# Fitting a nanobody to a pocket with a charged rim

How do you bind a site that is oily in one place and charged right next door? Our target, a probable nicotinate-nucleotide adenylyltransferase from Desulfobulbaceae, has a hydrophobic pocket bordered by acids, bases and serines. Covering those polar groups strips away their water, and a binder has to offer something in return.

Here is the target: MYVNKKPHRIGVFGGTFDPVHEGHVRLAGYVLRKKLVQEILFLPAAQPPHKETAMAPFVHRVAMLKIALTAGSDMSVSTLESRRCGPSYTVDSLQALQREYPGTRLAFLMGADSLMELHQWFRYSEILHLADLIVVSRKGISDRKCTGAIRRLPGNFFPVSDSRSTFPIFRQTDGGATIYYLGDFSSPVSSSMVRRQLQAGNRPQGLDKNVFSYIQAHHLYGPQPCAT

And here is the starting nanobody: EVQLVESGGGLVQPGGSLRLSCTTSTSINRFDGMGWYRQAPGKQRELVASISDDGRTYYADSMKGRFTISRDNARNTVFLEMNNLTTEDTAVYYCNAERDRMTRHGGEYWGQGTQVTVSS

Computed backbone of the complex, before any changes:
């Protein structure tokens, strides 16, 4: 019998995952090792805003995610965004997840570059009411620049001390959202460079071998055949 | 707003050389990768060469040994050196840059293209 239990916390990892690669999986594992969440839910976008190039179909991006994630792990995939029409806005997905997981605390994963532009996201202030943020360092954005941006967010985010943590934590004065800044993660792999290697006919670095086999079997991302 | 401007295209005889330049309106260090694509009449756009933010280069198999991609971070410029050109290299060449953010808000950017014509 549980006498006292912390709320179950789900990390939400939104993205295109086009394709998923070792950088994604390592980031999810890194966040889990920091004990900020008990599980990571990968949330592939069905129709991400602002994409000019065609993505691999949603069903294939989900299949590749499932291949990359170990069965029975603390990592899983949601197909939530395939069930809505229109663009895949984060605020809508977080609202739907709150209904699907009542009593859980959501923490949304984002890069420092996304934090710097969070104020441009569709209905971004509502995101801060729906989830904590886990912000991960990105090349070209200093720790000072990112933590300064956190302090300028609406809701009066102030740094707090936690003797059990080695990374900055920010809380709103009224007990709202918490923001965690993880400044020591990096990965040399990106989906864009994986796709470019595949387009060049090369074997990509940082791509799971079974994901690569799936890509080849389904003719994803390779040189496109001539239209004639 | 990110802008990519290509230059250096033109008419060249078979066996000749050209150097394409792509200058960006922002630091090229902000992109995970930049590269060159080309589109010949009646064909789909295809990758020519790509260079990552850490300097790794990738080439389509048919371009290996003839084309060289490089970057100049101080000038926010990526170059494509094209040697031993043939008539099959005639195409519009496009500069491309991509920022792979961890969220769905990543960006892909294209230049307007520069014509390369290889003809006797």
């Amino acid at each position: 019998m549980y006498v006292n239990k912390k709320p179950h916390r789900i990390g939400v990892f939104g993205g295109t995952f086009d394709p998923v690669h070792e950088g994604h999986v390592r980031l999810a594992g890194y966040v889990l090792r920091k004990k900020l969440v008990q599980e990571i839910l990968f949330l592939p976008a069905a129709q991400p805003p602002h994409k000019e190039t065609a993505m691999a179909p949603f069903v294939h991006r989900v299949a590749m995610l499932k291949i990359a994630l170990t069965a029975g792990s603390d990592m899983s995939v949601s197909t939530l965004e395939s069930r809505r029409c229109g663009p895949s806005y984060t605020v809508d997905s977080l609202q739907a997840l709150q209904r699907e997981y009542p009593g859980t605390r959501l923490a949304f994963l984002m890069g420092a570059d996304s934090l710097m532009e969070l104020h441009q996201w569709f209905r971004y202030s509502e995101i801060l009411h729906l989830a904590d943020l886990i912000v991960v360092s990105r090349k070209g954005i200093s720790d000072r620049k990112c933590t300064g941006a956190i302090r300028r967010l609406p809701g009066n985010f102030f740094p707090v001390s936690d003797s059990r943590s080695t990374f900055p934590i920010f809380r709103q004065t009224d007990g709202g959202a918490t923001i965690y800044y993880l400044g020591d993660f990096s990965s040399p792999v990106s989906s864009s460079m994986v796709r470019r290697q595949l387009q060049a006919g090369n074997r990509p670095q940082g791509l799971d071998k079974n994901v690569f086999s799936y890509i080849q079997a389904h003719h994803l991302y390779g040189p496109q055949p001539c239209a004639t | 707003e990110v802008q990519l401007v290509e230059s250096g295209g033109g008419l060249v005889q078979p066996g000749g050389s050209l150097r394409l330049s792509c200058t960006t309106s922002t630091s090229i260090n902000r992109f995970d990768g930049m590269g060159w694509y080309r589109q010949a009449p009646g064909k789909q756009r295809e990758l020519v060469a790509s260079i990552s933010d850490d300097g790794r280069t990738y080439y389509a198999d048919s371009m290996k040994g003839r084309f060289t991609i490089s970057r100049d971070n101080a000038r926010n410029t990526v170059f494509l050196e094209m040697n031993n050109l043939t008539t099959e290299d005639t195409a519009v060449y496009y500069c491309n840059a991509e920022r792979d953010r961890m969220t769905r808000h990543g960006g892909e950017y294209w230049g307007q293209g520069t014509q390369v014509t290889v003809s006797s």

Numbering runs sequentially along each chain, without an antibody scheme. All the structures and binding effects are computed estimates that experiments would have to confirm.

At the start, the nanobody's CDR3 loop reaches into the pocket around target F13 and M110, while CDR1, CDR2 and part of the framework meet the helix carrying target M193 and R196. Each design modifies the best one so far, which I'll call the current lead.

## I51L+M102W

We begin with binder I51, which only grazes target M193, and binder M102, which sits in the pocket against F13, L27, M110, G111 and R138. What I51L+M102W does, basically, is reduce predicted binding, so we keep the starting sequence.

The tryptophan reaches target V136 but loses M110, the leucine makes no lasting contact, and binder D53 loses its salt bridge to target K139. The indole may be too bulky, although either substitution could be responsible.

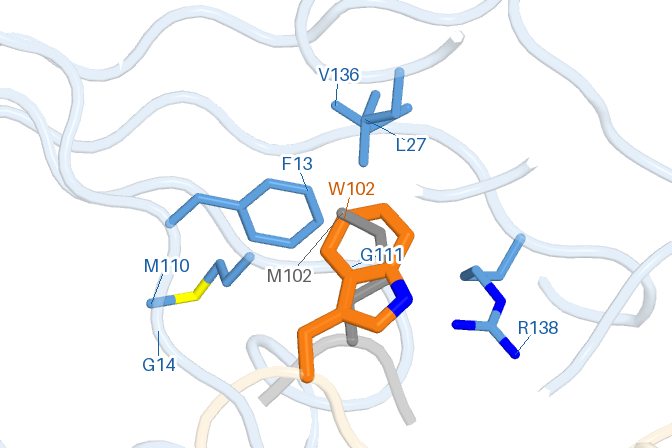
Here is M102W near target F13, L27 and V136, with the old side chain gray, the new one orange and target residues blue. Each close-up shows one of several predicted models, with close polar atoms joined by dashes; the description keeps to bonds found in a majority of the models.

## D100S

In CDR3, D100 lies against target S190 and S191, hydrogen-bonding to the S191 backbone and, through its own backbone, to target R138. Swapped into the current lead, D100S is predicted to impair binding severely, and we drop it.

No reliable bound arrangement emerges, so I can only infer that serine is a poor stand-in for a carboxylate anchoring the loop.

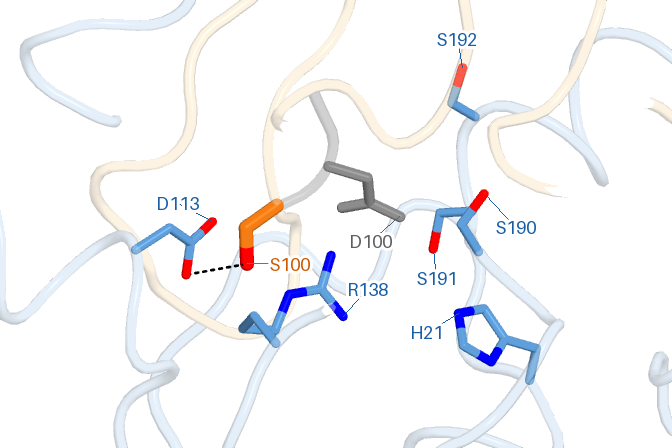
D100S is shown with target R138, S190, S191 and S192.

## G33A+G106D

Now take two binder glycines. G33 in CDR1 brushes target M193 and R196, and G106 in CDR3 brushes target H50. My guess, from the prediction, is that G33A+G106D strengthens binding. This becomes the current lead.

The alanine rests against M193 and R196, while the aspartate only skims target T16, H50 and K51. Nearby, binder H105 gains a hydrogen bond to target H50, and binder T103 loses one to target S114. The methyl may fill a gap, and replacing glycines may steady the loops, but we can't divide the credit.

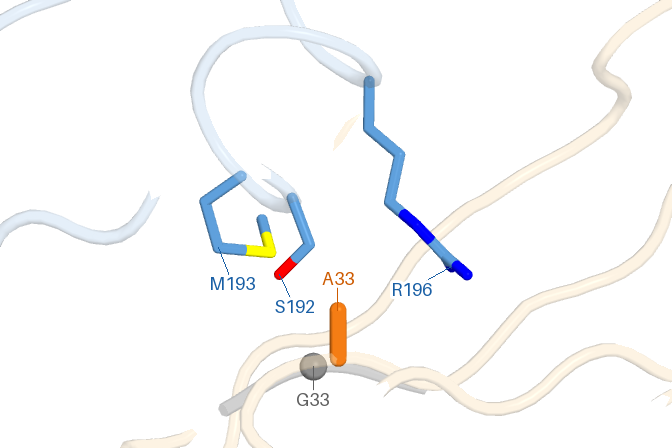
G33A appears beside target S192, M193 and R196.

## D32W

Next door in CDR1, D32 rests on target S190. The computed verdict on D32W: it seems to hurt binding badly, so the aspartate stays.

The nanobody can no longer be placed with confidence. Plausibly, a large aromatic ring doesn't suit this polar spot.

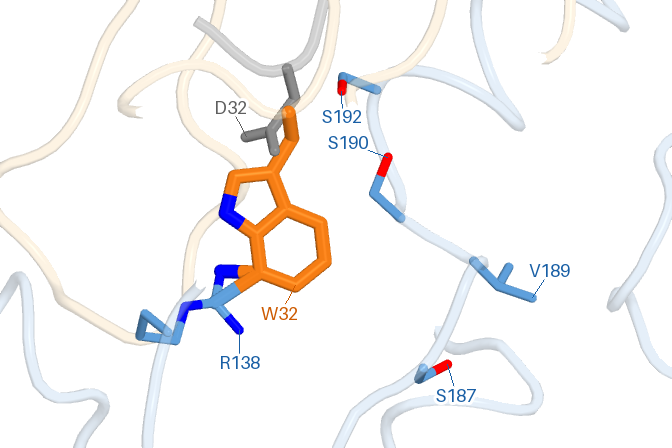
D32W is shown with target R138, V189 and S190.

## Y58V

In CDR2, Y58 lies against M193 and Q197 of the target helix. What Y58V does is boost predicted binding, and we carry it forward.

Valine touches target R196 and Q197. Binder Y37 now leans on R196 and hydrogen-bonds to it, while binder A33 and M34 lose their contacts with that arginine. Perhaps the smaller side chain lets the helix settle differently against the framework.

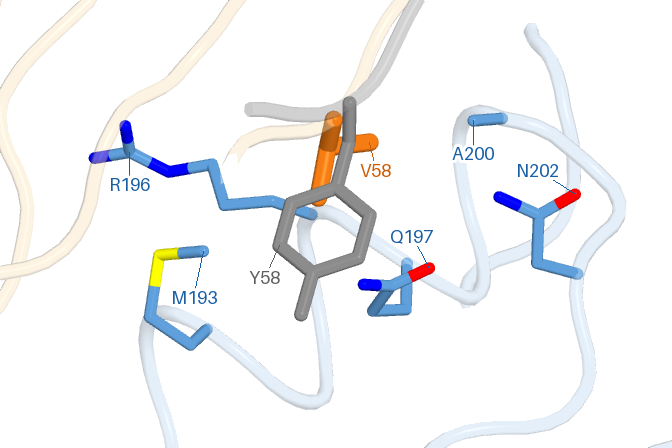
Y58V appears with target M193, R196 and Q197.

## R99Q+M102I

Back in CDR3, R99 forms a salt bridge with target E117, and M102 currently touches target H24 and L27. Introduced into the current lead, R99Q+M102I boosts modelled binding, so both substitutions stay.

The glutamine hydrogen-bonds to target D113, and the isoleucine nestles among target F13, L27, L109, M110, G111 and V136. A compact, branched hydrocarbon looks well suited to that lining, though the glutamine may contribute too.

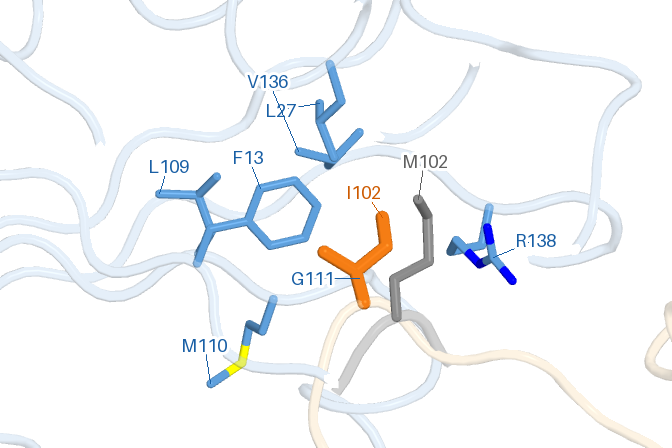
M102I is shown among target F13, L27, L109, M110 and V136.

## R56D

R56, in CDR2, donates a hydrogen bond to the backbone of target P188. My reading of the prediction is that R56D leaves binding about the same, so the lead holds.

The aspartate hardly reaches target M193, but salt bridges appear from binder D54 to target K139 and from binder R101 to target D113. Either those compensate, or the original bond matters little.

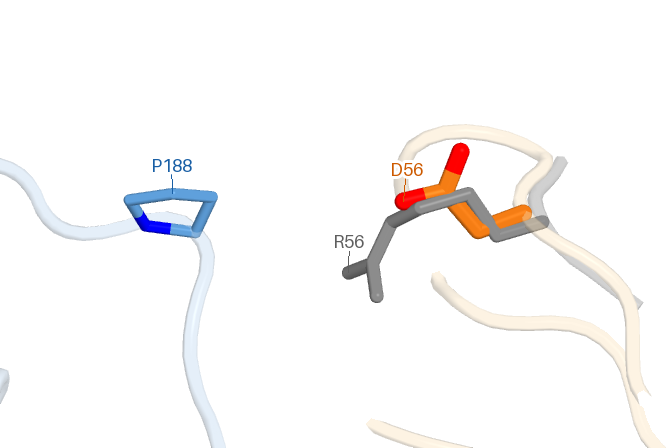
R56D appears beside target P188.

## R56T

Here the same arginine, with its bond to target P188, becomes a small, neutral threonine. The computed verdict on R56T: it seems not to matter for binding, and we keep R56.

Threonine also just grazes target M193, this time with nothing gained elsewhere. That suggests the backbone bond is dispensable.

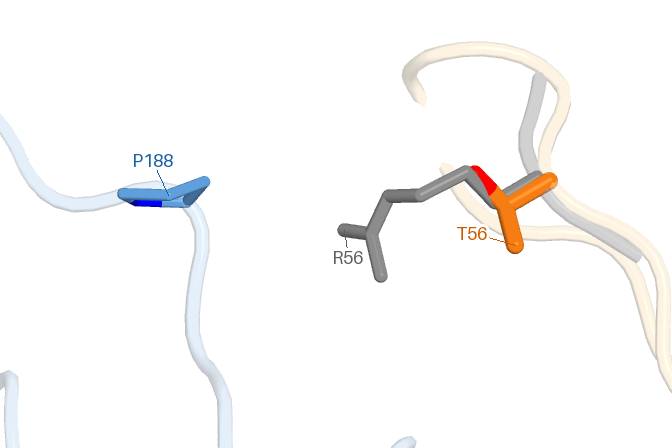
R56T is shown with target P188.

## R56T+T103G

This design again replaces the arginine bonded to target P188, and adds a substitution in CDR3, where T103 touches target F108, M110 and W121 and hydrogen-bonds to S114. What R56T+T103G does, basically, is leave predicted binding as it was. Neither is adopted.

Backbone-to-backbone hydrogen bonds form from binder G103 to target G14 and from binder I102 to target G111, while binder R104 loses its salt bridge to target E81. Since R56T alone is neutral, the glycine probably trades side-chain contacts for backbone ones about evenly.

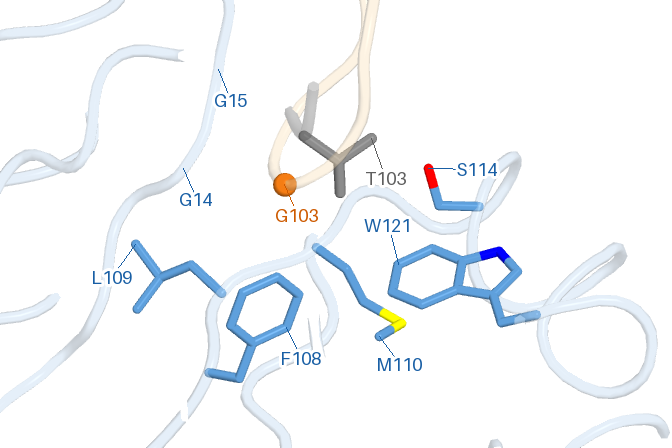
T103G appears among target G14, F108, M110, S114 and W121.

## T103P+E108L

Now binder T103, in that same niche by target W121, becomes proline. E108, a CDR3 residue that skims target K51 and T53, becomes leucine. Swapped into the current lead, T103P+E108L does not appreciably alter predicted binding, and the lead stands.

Proline keeps the hydrophobic contacts, and leucine rests on target T53. The backbone of binder I102 picks up the hydrogen bond to target S114, which may make up for the missing hydroxyl.

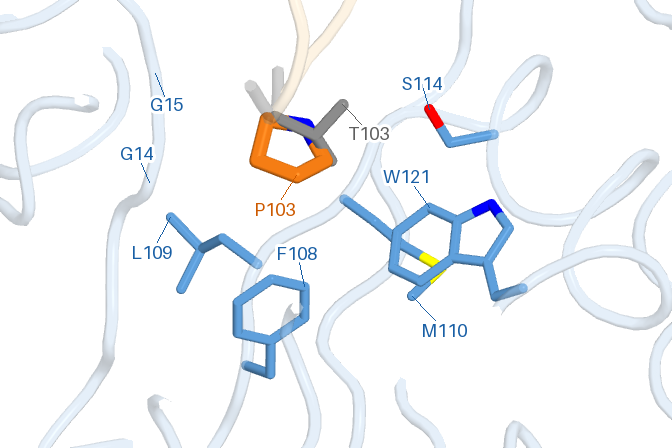
T103P is shown with target G14, F108, M110 and W121.

## D100Q+I102D

Binder D100 now hydrogen-bonds to target R138, S191 and S192, and binder I102 fills the hydrophobic pocket. My expectation from the modelling is that D100Q+I102D weakens binding greatly, so we discard it.

Glutamine preserves much of the hydrogen bonding. The new aspartate forms a salt bridge with target R138, but the pocket packing is gone. Putting a charge in an oily cavity probably costs more than that bridge repays, though losing the carboxylate at 100 may also hurt.

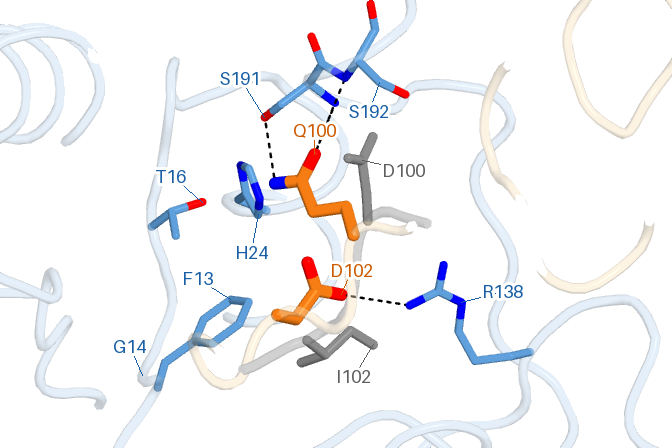
D100Q+I102D appears with target F13, R138, S191 and S192.

## D106R

Further along CDR3, D106 hydrogen-bonds to target T16 in the current lead. The prediction for D106R: it seems to hurt binding, so we keep the aspartate.

Arginine gains a salt bridge to target D18 and a hydrogen bond to the backbone of target A54, but it also presses against target R195. Repulsion between those positive charges may outweigh the gains. Binder R45 also loses its salt bridge to target E52.

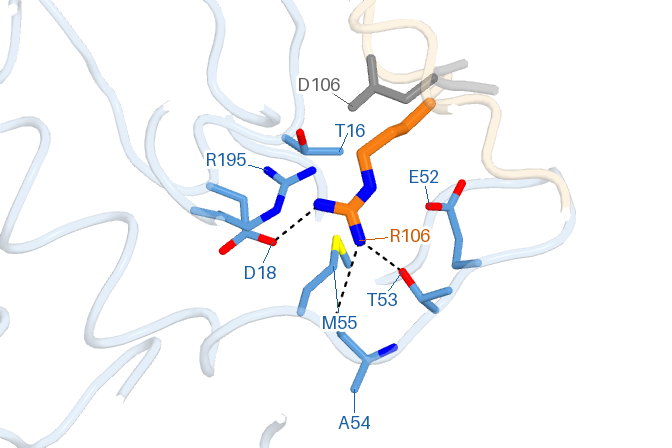
D106R is shown with target T16, D18, A54 and R195.

## E98Y+R104L

Consider two charged CDR3 residues. E98 pairs with target R195 and R196, while R104 pairs with target E81 and hydrogen-bonds to T90. What E98Y+R104L does is leave computed binding roughly where it was, and the lead is unchanged.

Tyrosine lies against target S192 and R195, hydrogen-bonding to the latter, and leucine contacts target L43, A45 and E81. Binder T103 gains backbone bonds to target G14 and G15. Together these apparently offset the lost salt bridges.

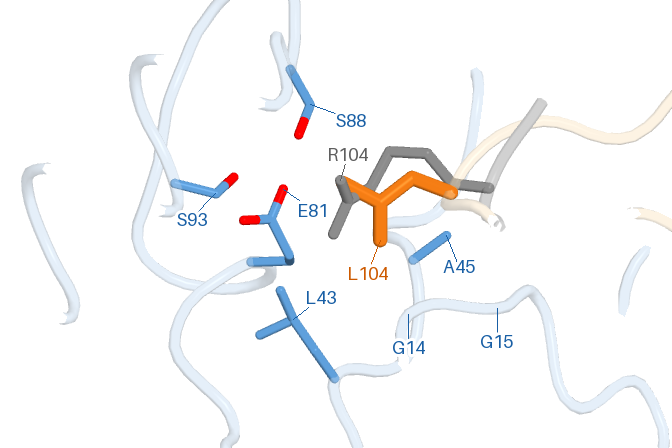
R104L appears beside target L43, A45 and E81.

## S52T+V58P

In CDR2, S52 touches target M193 and V58 touches target Q197. Placed in the current lead, S52T+V58P sharply impairs predicted binding, and we set it aside.

Both positions keep their partners, and proline adds target R196, so the local contacts don't explain the drop. Proline might distort the strand, or threonine might crowd M193, which loses its contact with binder A33.

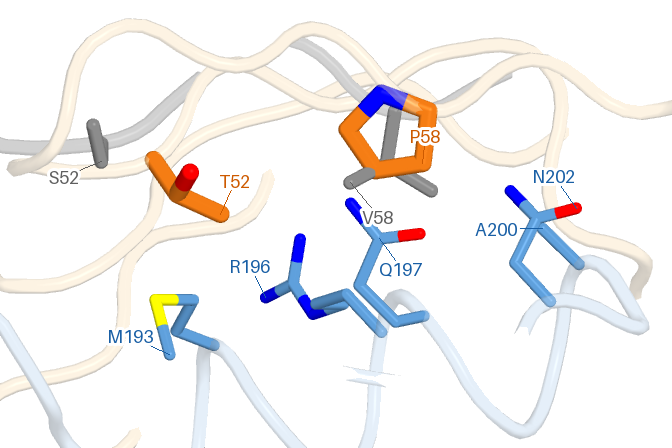
S52T+V58P is shown with target M193, R196 and Q197.

## D100Y+R104K

We return to binder D100, bonded to target R138, S191 and S192, and binder R104, bonded to target E81 and T90. My guess, given the prediction, is that D100Y+R104K weakens binding a great deal. We keep neither.

Lysine retains the E81 salt bridge and hydrogen-bonds to target S88 and S93. Tyrosine keeps the backbone bond to R138 and touches target H24, but abandons S191 and S192. I suspect the tyrosine, given D100S, although this pair can't prove it.

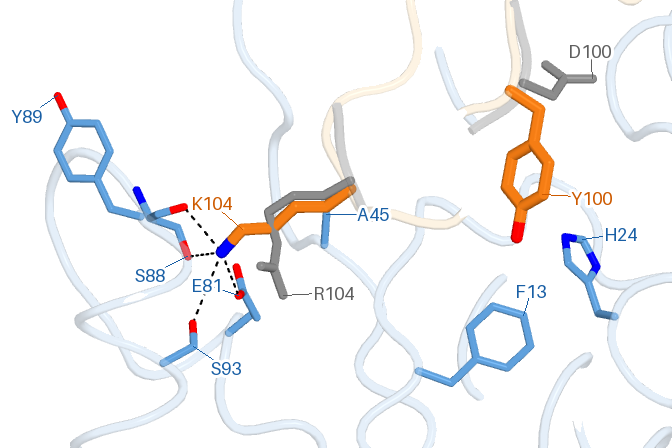
D100Y+R104K appears with target H24, E81, S88 and S93.

## A33P+D53Y

A33 in CDR1 sits against target S192 and M193, and D53 in CDR2 forms a salt bridge with target K139. The computed verdict on A33P+D53Y: it seems to hurt binding severely, so the lead stays.

Proline keeps the alanine's contacts and adds target R196. Tyrosine still touches K139 but can't pair with its charge. The lost bridge, a strained CDR1 backbone, or both could be responsible.

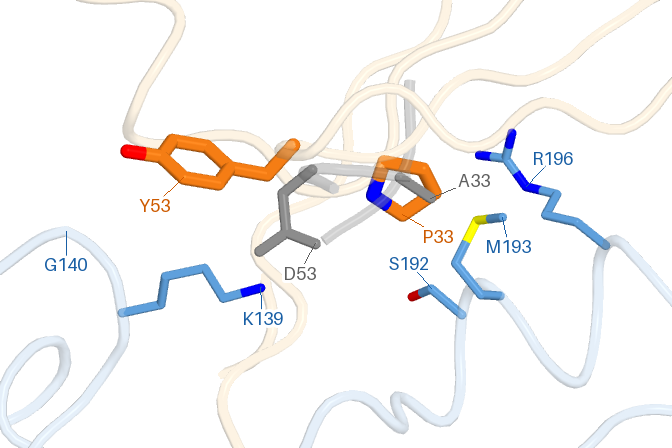
A33P+D53Y is shown with target K139, S192, M193 and R196.

## G33A+Y58V+R99Q+M102I+G106D

These substitutions make up the best design overall, which is predicted to bind far better than the start and has a confidently modelled interface.

Here is its sequence: EVQLVESGGGLVQPGGSLRLSCTTSTSINRFDAMGWYRQAPGKQRELVASISDDGRTVYADSMKGRFTISRDNARNTVFLEMNNLTTEDTAVYYCNAEQDRITRHDGEYWGQGTQVTVSS

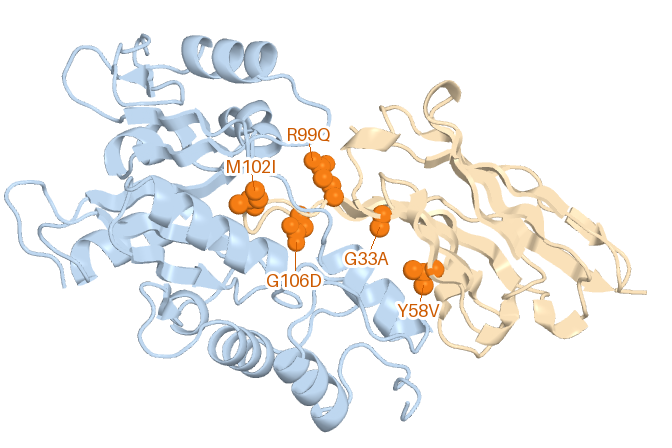
The whole final complex shows the target in pale blue and the binder in pale orange, with substituted side chains as orange spheres.

So what does this target want? In the pocket, the predictions favor a compact hydrophobic side chain at binder position 102, with aspartate at 100 to engage target S191 and S192. Around the rim, they favor keeping binder D32, D53 and D106, which lie near basic or hydroxyl-bearing target residues, and the best design has glutamine at 99 facing target D113. Against the helix, they favor valine at 58, accompanied by alanine at 33. Binder position 56 looks forgiving, as do 98, 103, 104 and 108 in the combinations tried.

The predictions argue against replacing D100, putting tryptophan at 32, or placing a positive charge at 106. With less certainty, because the substitutions come in pairs, they also disfavor tryptophan or aspartate at 102, tyrosine at 53, and proline at 33 or 58.